# Variants of a nanobody against a thioredoxin family protein

The target was a thioredoxin family protein from Eubacteriales: MQSITNQEEVKEQIKAHDLVVVYFTGSACGACEVIKEKVENILAKYPKIKAIEVNGEKYPEVATSFEVYALPLMILFVQERESLRVGRNLDLREFEAKLVRYIKMM

The starting nanobody, numbered sequentially rather than by an antibody scheme, was: EVQLVESGGGLVQPGRSLTLSCAASGFTSTDYLDGWYRQAPGKQRELVAAIDGEMTMYADSVKGRFTISRDNAKNSIYLQMNSLRPEDTALYYCARRDPESPGGKMVWGQGTQVTVSS

The two are predicted to dock like this:
Amino acid sequence: MQSITNQEEVKEQIKAHDLVVVYFTGSACGACEVIKEKVENILAKYPKIKAIEVNGEKYPEVATSFEVYALPLMILFVQERESLRVGRNLDLREFEAKLVRYIKMM
Amino acid sequence: EVQLVESGGGLVQPGRSLTLSCAASGFTSTDYLDGWYRQAPGKQRELVAAIDGEMTMYADSVKGRFTISRDNAKNSIYLQMNSLRPEDTALYYCARRDPESPGGKMVWGQGTQVTVSS
């Protein structure tokens, strides 16, 4: 996952790609690395999806600009529009099903 | 028996508008992924617009000019095409995917021709 540190660059990625996953993580989150690995394994199956990571503890202004107030949190954007927001009790099977649904539209 | 029937195509001048309609019948589910696709002679079929609930997607070439919508009460899917250009000339197809059907296969209409020429 590409690490991004400012709001403008995150918005540029959301604009540049049809499907973007933004993963907000934190340094004190022990589960975040396990969740990150699982998310990366899923996204490796779907090269059409752009995946980016933001450290929401180090860059809280970026997280709050997307109304992210708890970590970890993952947001799916479809052509700049937020489609799905999934927090700490992430159901990765349902998340993957949603990704596949949008990929099939293409 | 499921069916999609497109209408509203025609010959129009550049810069004008058209509305395509797609009447759906025989479908028993409520959770459909619908789209408009187009194919110009000698080219591959491409996605124009898609709709899934409130979420919409558009090809780059039509963003800001075309709008997809759906009226569930009329079992109809629409494509509003504004500021038409000669490169929009194509056979336009309505398509529907029922995610609950085995294999999740697309149902296609027969298409309606749109020709944009001065």

All structures and binding effects described here were computed, not measured.

## Proline in place of Asp31, aspartate in place of Tyr32

The starting nanobody served as the first reference. In its CDR1, Asp31 formed a salt bridge with target Arg101, which Tyr32 grazed. Under these changes, the predicted interface became weaker. No reliable pose emerged, although losing the bridge was a plausible cause.

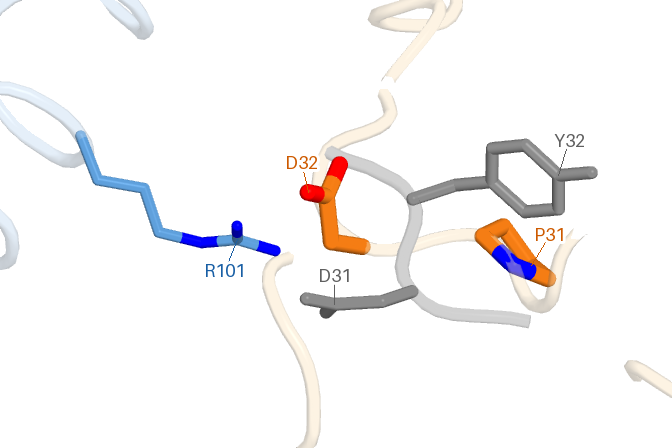
Proline at 31 and aspartate at 32, overlaid on the reference pose near target Arg101, with old side chains gray, new ones orange and target residues blue. In every panel, a dashed line is a polar contact in that particular model; a bond that most other predictions lack is treated as absent in the text.

## Glutamine in place of both Glu54 and Tyr58

These CDR2 residues made backbone hydrogen bonds to target Arg81 and Gln79, respectively. The binder with both glutamines was expected to bind less avidly than the reference. Its placement was uncertain, and the earlier contacts did not explain the decline, since glutamine offers the same backbone.

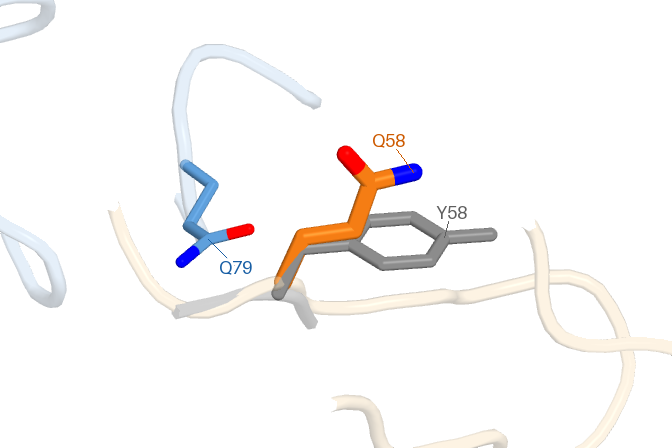
Glutamine in place of Tyr58, beside target Gln79.

## Tyrosine in place of Met57, isoleucine in place of Pro99

Met57 in CDR2 rested against target Val78 and Gln79, while Pro99 in CDR3 brushed target Arg101. Relative to the reference, the changes made the modelled interaction weaker. The variant could not be placed reliably; a rigid ring may have fitted less readily than flexible methionine.

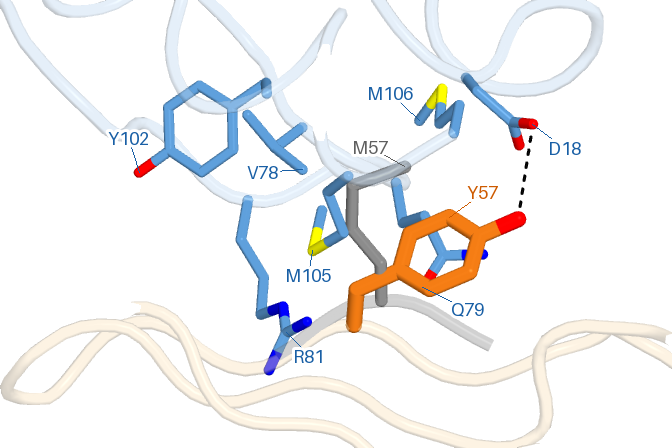
Tyrosine in place of Met57, near target Val78 and Gln79.

## Arginine in place of Tyr32, leucine in place of Asp52

Asp52 in CDR2 lay against target Arg101 and paired with its charge, whereas Tyr32 scarcely reached it. The predicted interaction between the target and this variant suffered greatly. No dependable pose resulted. Removing an acid while adding a positive charge near that arginine may have caused repulsion, or leucine may have been too bulky.

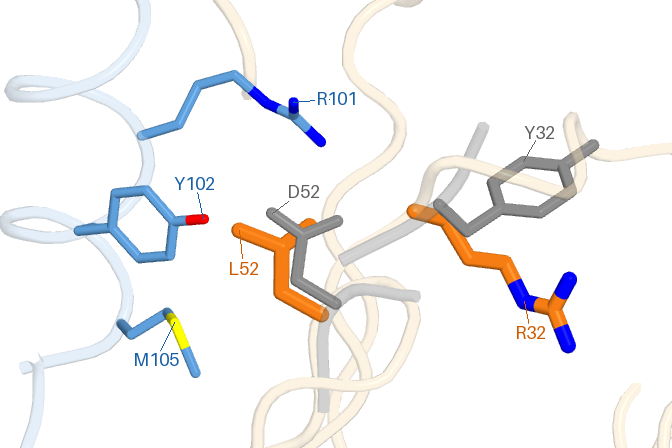
Leucine at 52 and arginine at 32, near target Arg101.

## Tyrosine in place of Ile51, glutamine in place of Met57

In CDR2, Ile51 had no consistent target contact, while Met57 met target Val78 and Gln79. Under these changes, the computed interface became much weaker. The pose was unresolved, but polar glutamine may have replaced methionine's hydrophobic packing poorly, or tyrosine may have distorted the loop.

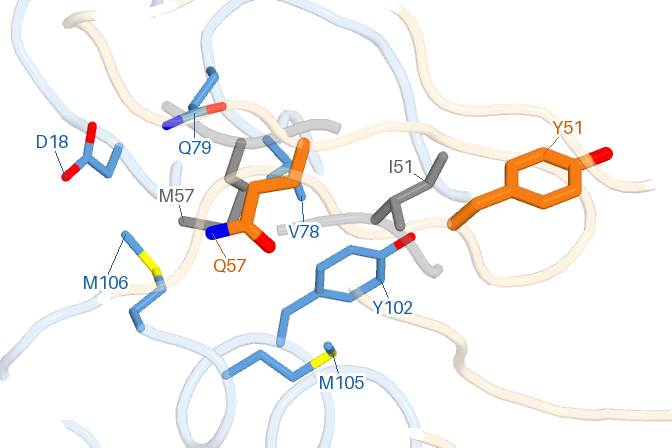
Glutamine at 57 and tyrosine at 51, with target Val78 and Gln79.

## Leucine in place of Pro99, aspartate in place of Gly104

In CDR3, Pro99 only skimmed target Arg101, and Gly104 had no lasting contact. The binder with these changes was expected to bind more avidly than the reference, and became the new reference.

Leu99 packed against target Arg101, and binder Asp104 formed a salt bridge with target Lys104. That lysine also gained contact with binder Leu33 and lost its unfavorable charge pairing with binder Arg97, although binder Tyr37 lost a hydrogen bond to the target Met105 backbone. Fuller packing and complementary charge probably helped, but their contributions could not be separated.

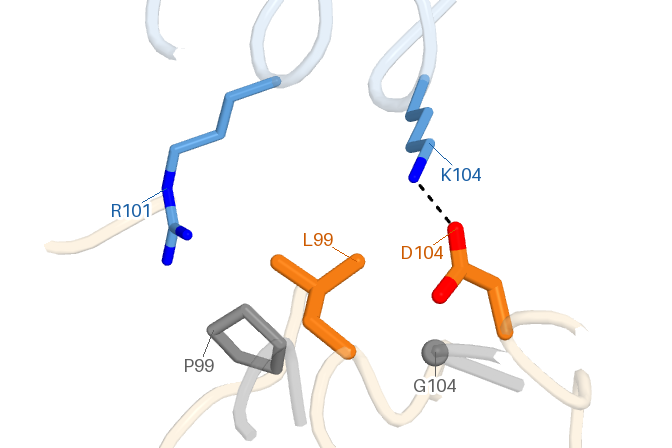
Leucine at 99 and aspartate at 104, with target Arg101 and Lys104.

## Arginine in place of Tyr32, histidine in place of Arg97

Tyr32 still grazed target Arg101, and Arg97 in CDR3 leaned on target Lys104. Relative to the reference, the changes made the predicted interaction weaker. Both contacts persisted, but binder Leu33, Leu47 and Asp52 lost their packing with target Lys104, Met106 and Met105, respectively, suggesting a looser fit.

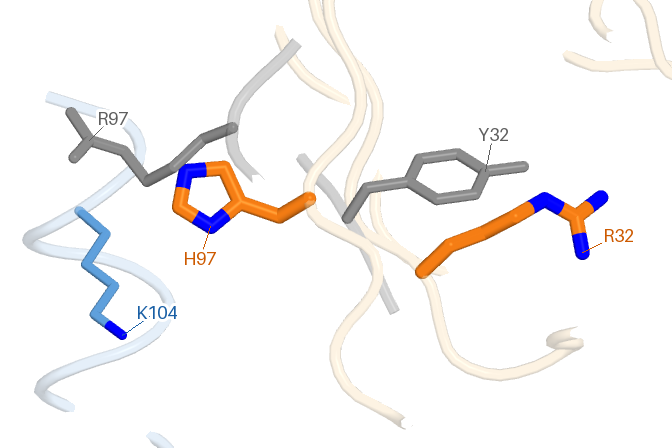
Histidine at 97 and arginine at 32, with target Lys104.

## Tryptophan in place of Met55, glutamine in place of Asp104

Met55 in CDR2 nestled among target Val78, Arg81, Ser83 and Tyr102, while binder Asp104 paired with target Lys104. The modelled interaction with this variant suffered severely. No trustworthy pose was obtained. Tryptophan may have overfilled the site, and neutral glutamine could not preserve a salt bridge.

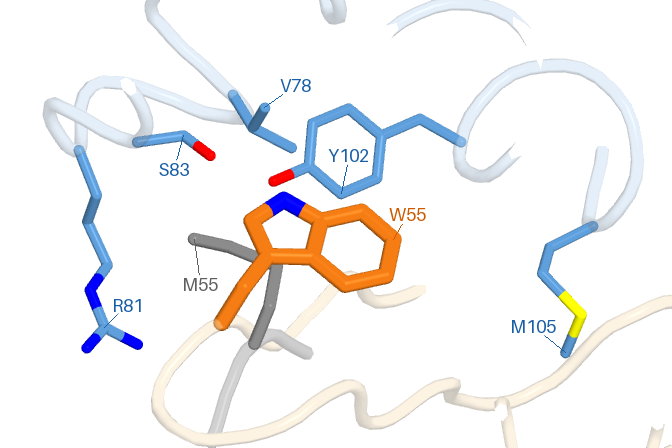
Tryptophan in place of Met55, among target Val78, Arg81 and Tyr102.

## Tyrosine in place of Asp31, leucine in place of Met57

Asp31 bridged to target Arg101, and Met57 now touched target Val78, Gln79, Met105 and Met106. Under these changes, the predicted interface became far weaker. Tyr31 found no stable partner, and Leu57 retained only target Gln79 and Met106. The lost bridge and the shorter reach of branched leucine were both likely costs.

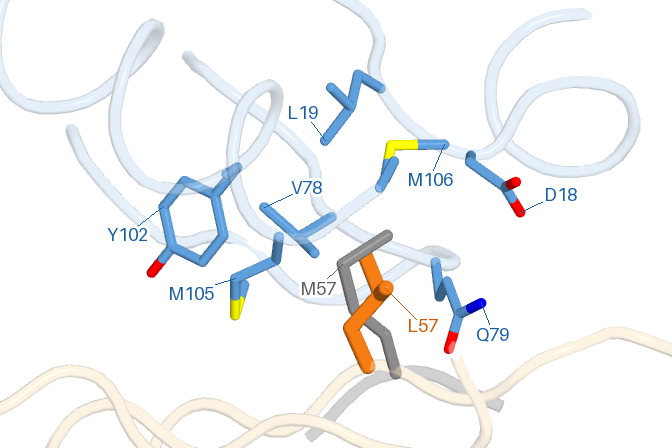
Leucine in place of Met57, near target Val78, Gln79, Met105 and Met106.

## Phenylalanine in place of Tyr32, tyrosine in place of Asp104

Tyr32 made glancing contact with target Arg101, and binder Asp104 bridged to target Lys104. The binder with these changes was expected to bind less avidly than the reference. Phe32 remained peripheral, while Tyr104 lay against the lysine, apparently an inadequate substitute for an opposite charge.

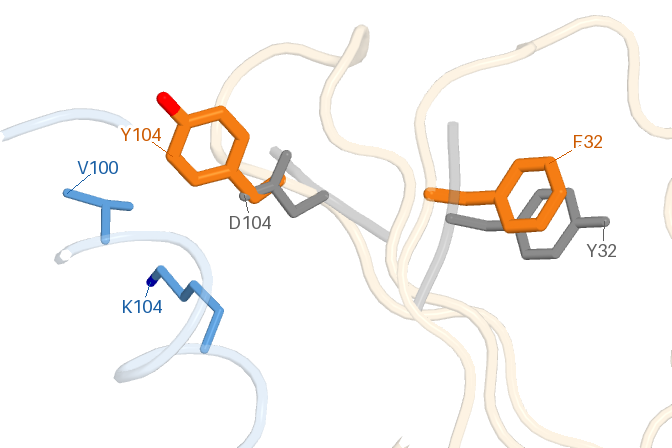
Tyrosine at 104 and phenylalanine at 32, with target Val100 and Lys104.

## Glutamate in place of Met55, glutamine in place of Leu99

Met55 occupied the site around target Val78 and Tyr102, and Leu99 rested on target Arg101. Relative to the reference, the changes made the computed interaction much weaker. The binding geometry was uncertain, but polar replacements would probably have been costly to bury at these packing positions.

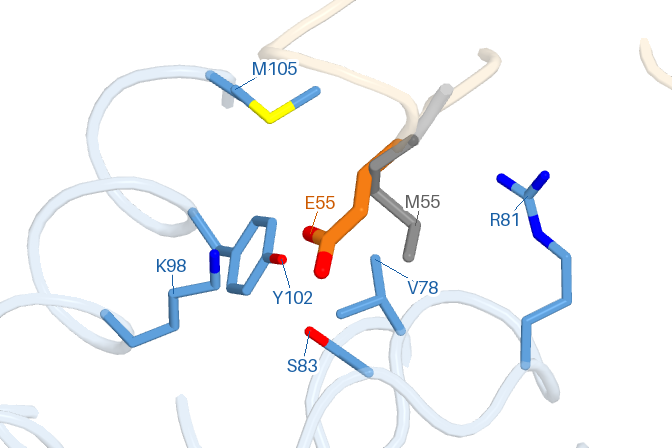
Glutamate in place of Met55, overlaid on the reference pose near target Val78, Arg81 and Tyr102.

## Glutamine in place of Asp31, leucine in place of Met55

Asp31 paired with target Arg101, while Met55 touched target Val78, Arg81, Ser83 and Tyr102. The predicted interaction with this variant suffered heavily. Gln31 hardly reached its former partner, and Leu55 kept only target Ser83 and Tyr102. Binder Tyr37 regained its hydrogen bond, but the missing bridge and thinner packing, also seen at binder Leu47 and Asp52, seemingly mattered more.

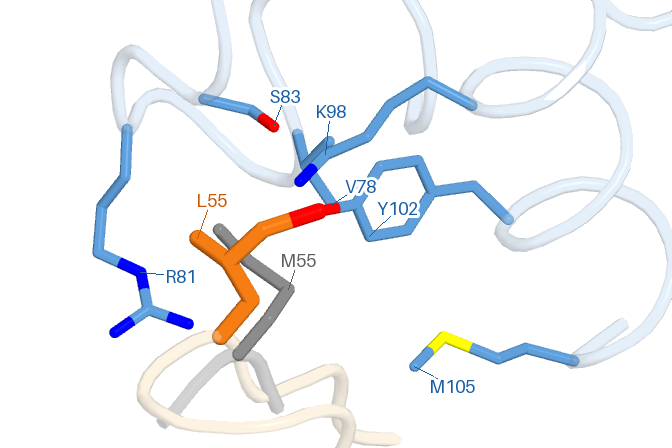
Leucine in place of Met55, among target Val78, Ser83 and Tyr102.

## Leucine in place of Ile51, glycine in place of Tyr58

Ile51 brushed target Met105, and the Tyr58 backbone bonded to target Gln79. Under these changes, the modelled interface became weaker. Both contacts survived, and binder Tyr37 and Lys63 gained polar contacts while binder Leu47 lost its packing. These shifts gave no clear explanation; glycine may have made the backbone too flexible.

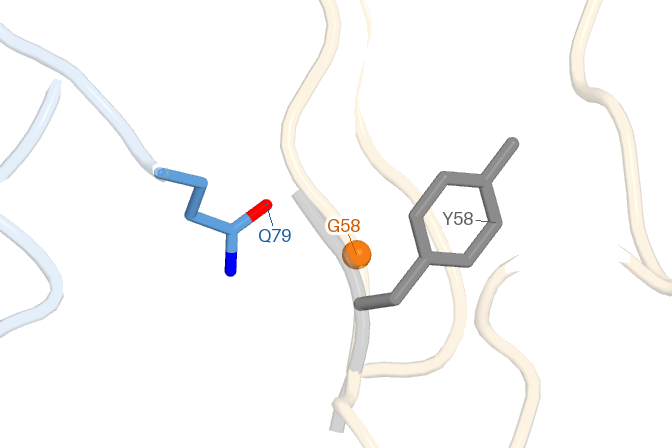
Glycine in place of Tyr58, beside target Gln79.

## Isoleucine in place of Leu33, alanine in place of Asp52

Leu33 in CDR1 lay across target Arg101, Lys104 and Met105. Asp52 touched target Arg101 and Met105, forming a salt bridge with the former. The binder with these changes was expected to bind more avidly than the reference, and was carried forward in its place.

Both positions kept their packing partners, although the bridge disappeared. Binder Met55 exchanged target Val78 and Ser83 for the helical residues Lys98, Arg101 and Met105. Small alanine may have made room for this rearrangement, but the trial did not isolate either change.

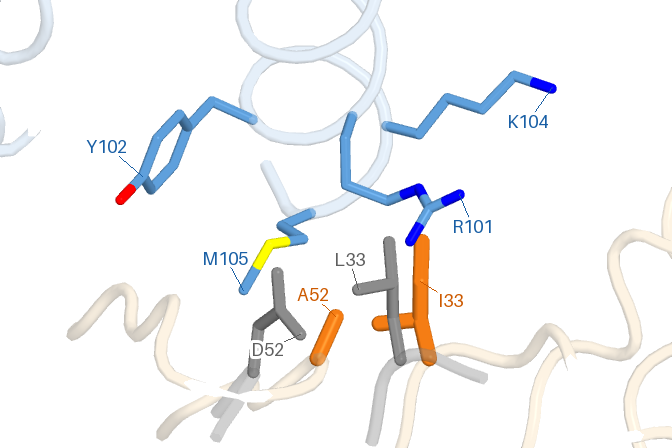
Isoleucine at 33 and alanine at 52, with target Arg101, Lys104 and Met105.

## Phenylalanine in place of Asp31, tryptophan in place of Met57

Asp31 held the remaining bridge to target Arg101, and Met57 touched target Val78, Gln79, Tyr102, Met105 and Met106. Relative to the reference, the changes made the predicted interaction far weaker. Phe31 merely grazed the arginine. Trp57 hydrogen-bonded to target Asp18 but lost target Val78, Tyr102 and Met105, suggesting that its ring could not fit where methionine had.

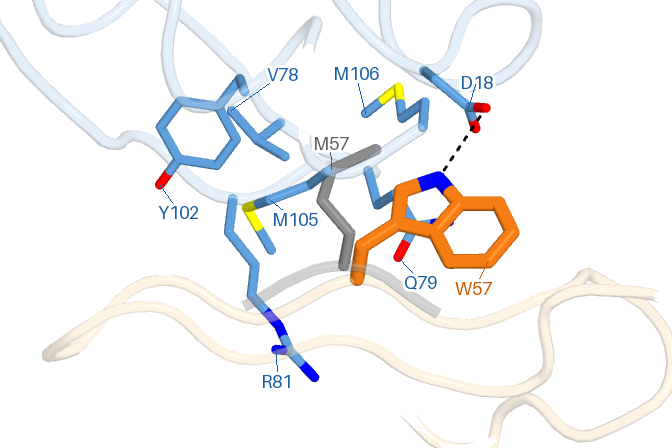
Tryptophan in place of Met57, near target Asp18, Gln79 and Met106.

## Tyrosine in place of Ala50, valine in place of Tyr58

In CDR2, Ala50 sat against target Met105, and the Tyr58 backbone bonded to target Gln79. The computed interaction with this variant suffered greatly. Val58 kept the bond, and Tyr50 touched target Tyr102 and Met105, hydrogen-bonding to the former's backbone. However, the nanobody shifted, and its Ile33, Ala52 and Met55 each lost some packing, perhaps because the large ring displaced it.

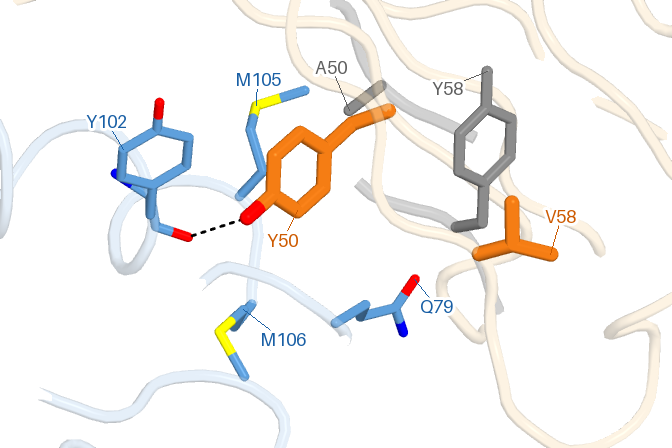
Tyrosine at 50 and valine at 58, with target Gln79, Tyr102 and Met105.

## Tyrosine in place of Met57, glycine in place of Asp104

Met57 filled the site around target Val78, Tyr102 and Met105, while binder Asp104 paired with target Lys104. Under these changes, the predicted interface became much weaker. Like tryptophan, Tyr57 bonded to target Asp18 and left that site. Binder Gly104 made no consistent contact, and binder Ile33 and Leu99 stopped packing against target Arg101. Both changes probably contributed.

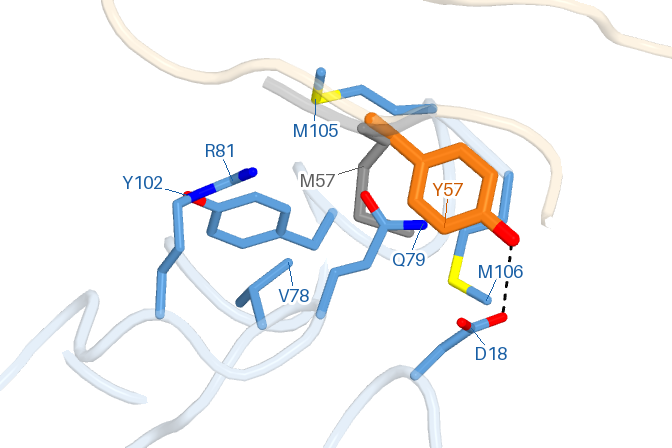
Tyrosine in place of Met57, near target Asp18, Gln79 and Met106.

## What the predictions favored

The best design carried isoleucine in place of Leu33, alanine in place of Asp52, leucine in place of Pro99 and aspartate in place of Gly104. It was predicted to bind far better than the starting nanobody, with moderate confidence in its interface.

Its sequence was: EVQLVESGGGLVQPGRSLTLSCAASGFTSTDYIDGWYRQAPGKQRELVAAIAGEMTMYADSVKGRFTISRDNAKNSIYLQMNSLRPEDTALYYCARRDLESPGDKMVWGQGTQVTVSS

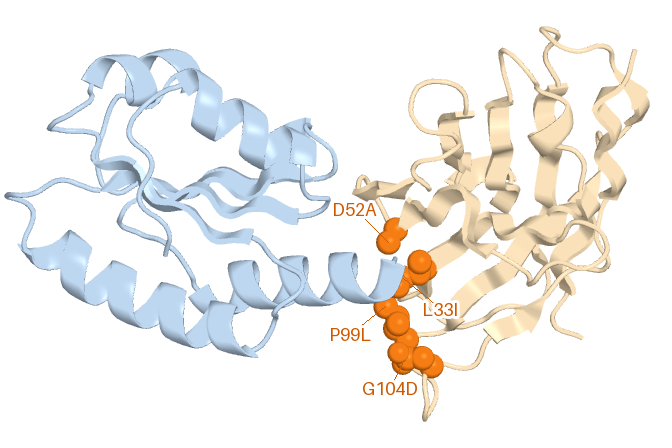
The final complex, with the target pale blue, the binder pale orange and side chains differing from the start as orange spheres.

The predictions favored a binder that met the target helix with both charge and hydrophobic packing. Acidic Asp31 and Asp104 paired with target Arg101 and Lys104, while aliphatic Ile33 and Leu99 and small Ala50 and Ala52 fitted against the helix. Flexible methionines at binder positions 55 and 57 packed around target Tyr102 and Met105, and binder Thr56 and Tyr58 hydrogen-bonded to target Arg81 and Gln79.

Because changes came in pairs, these individual preferences remained inferences. Within that limit, the predictions argued against removing the acids at 31 and 104, placing bulk at 50, losing the tyrosine at 58, or replacing either methionine with an aromatic, branched or polar side chain.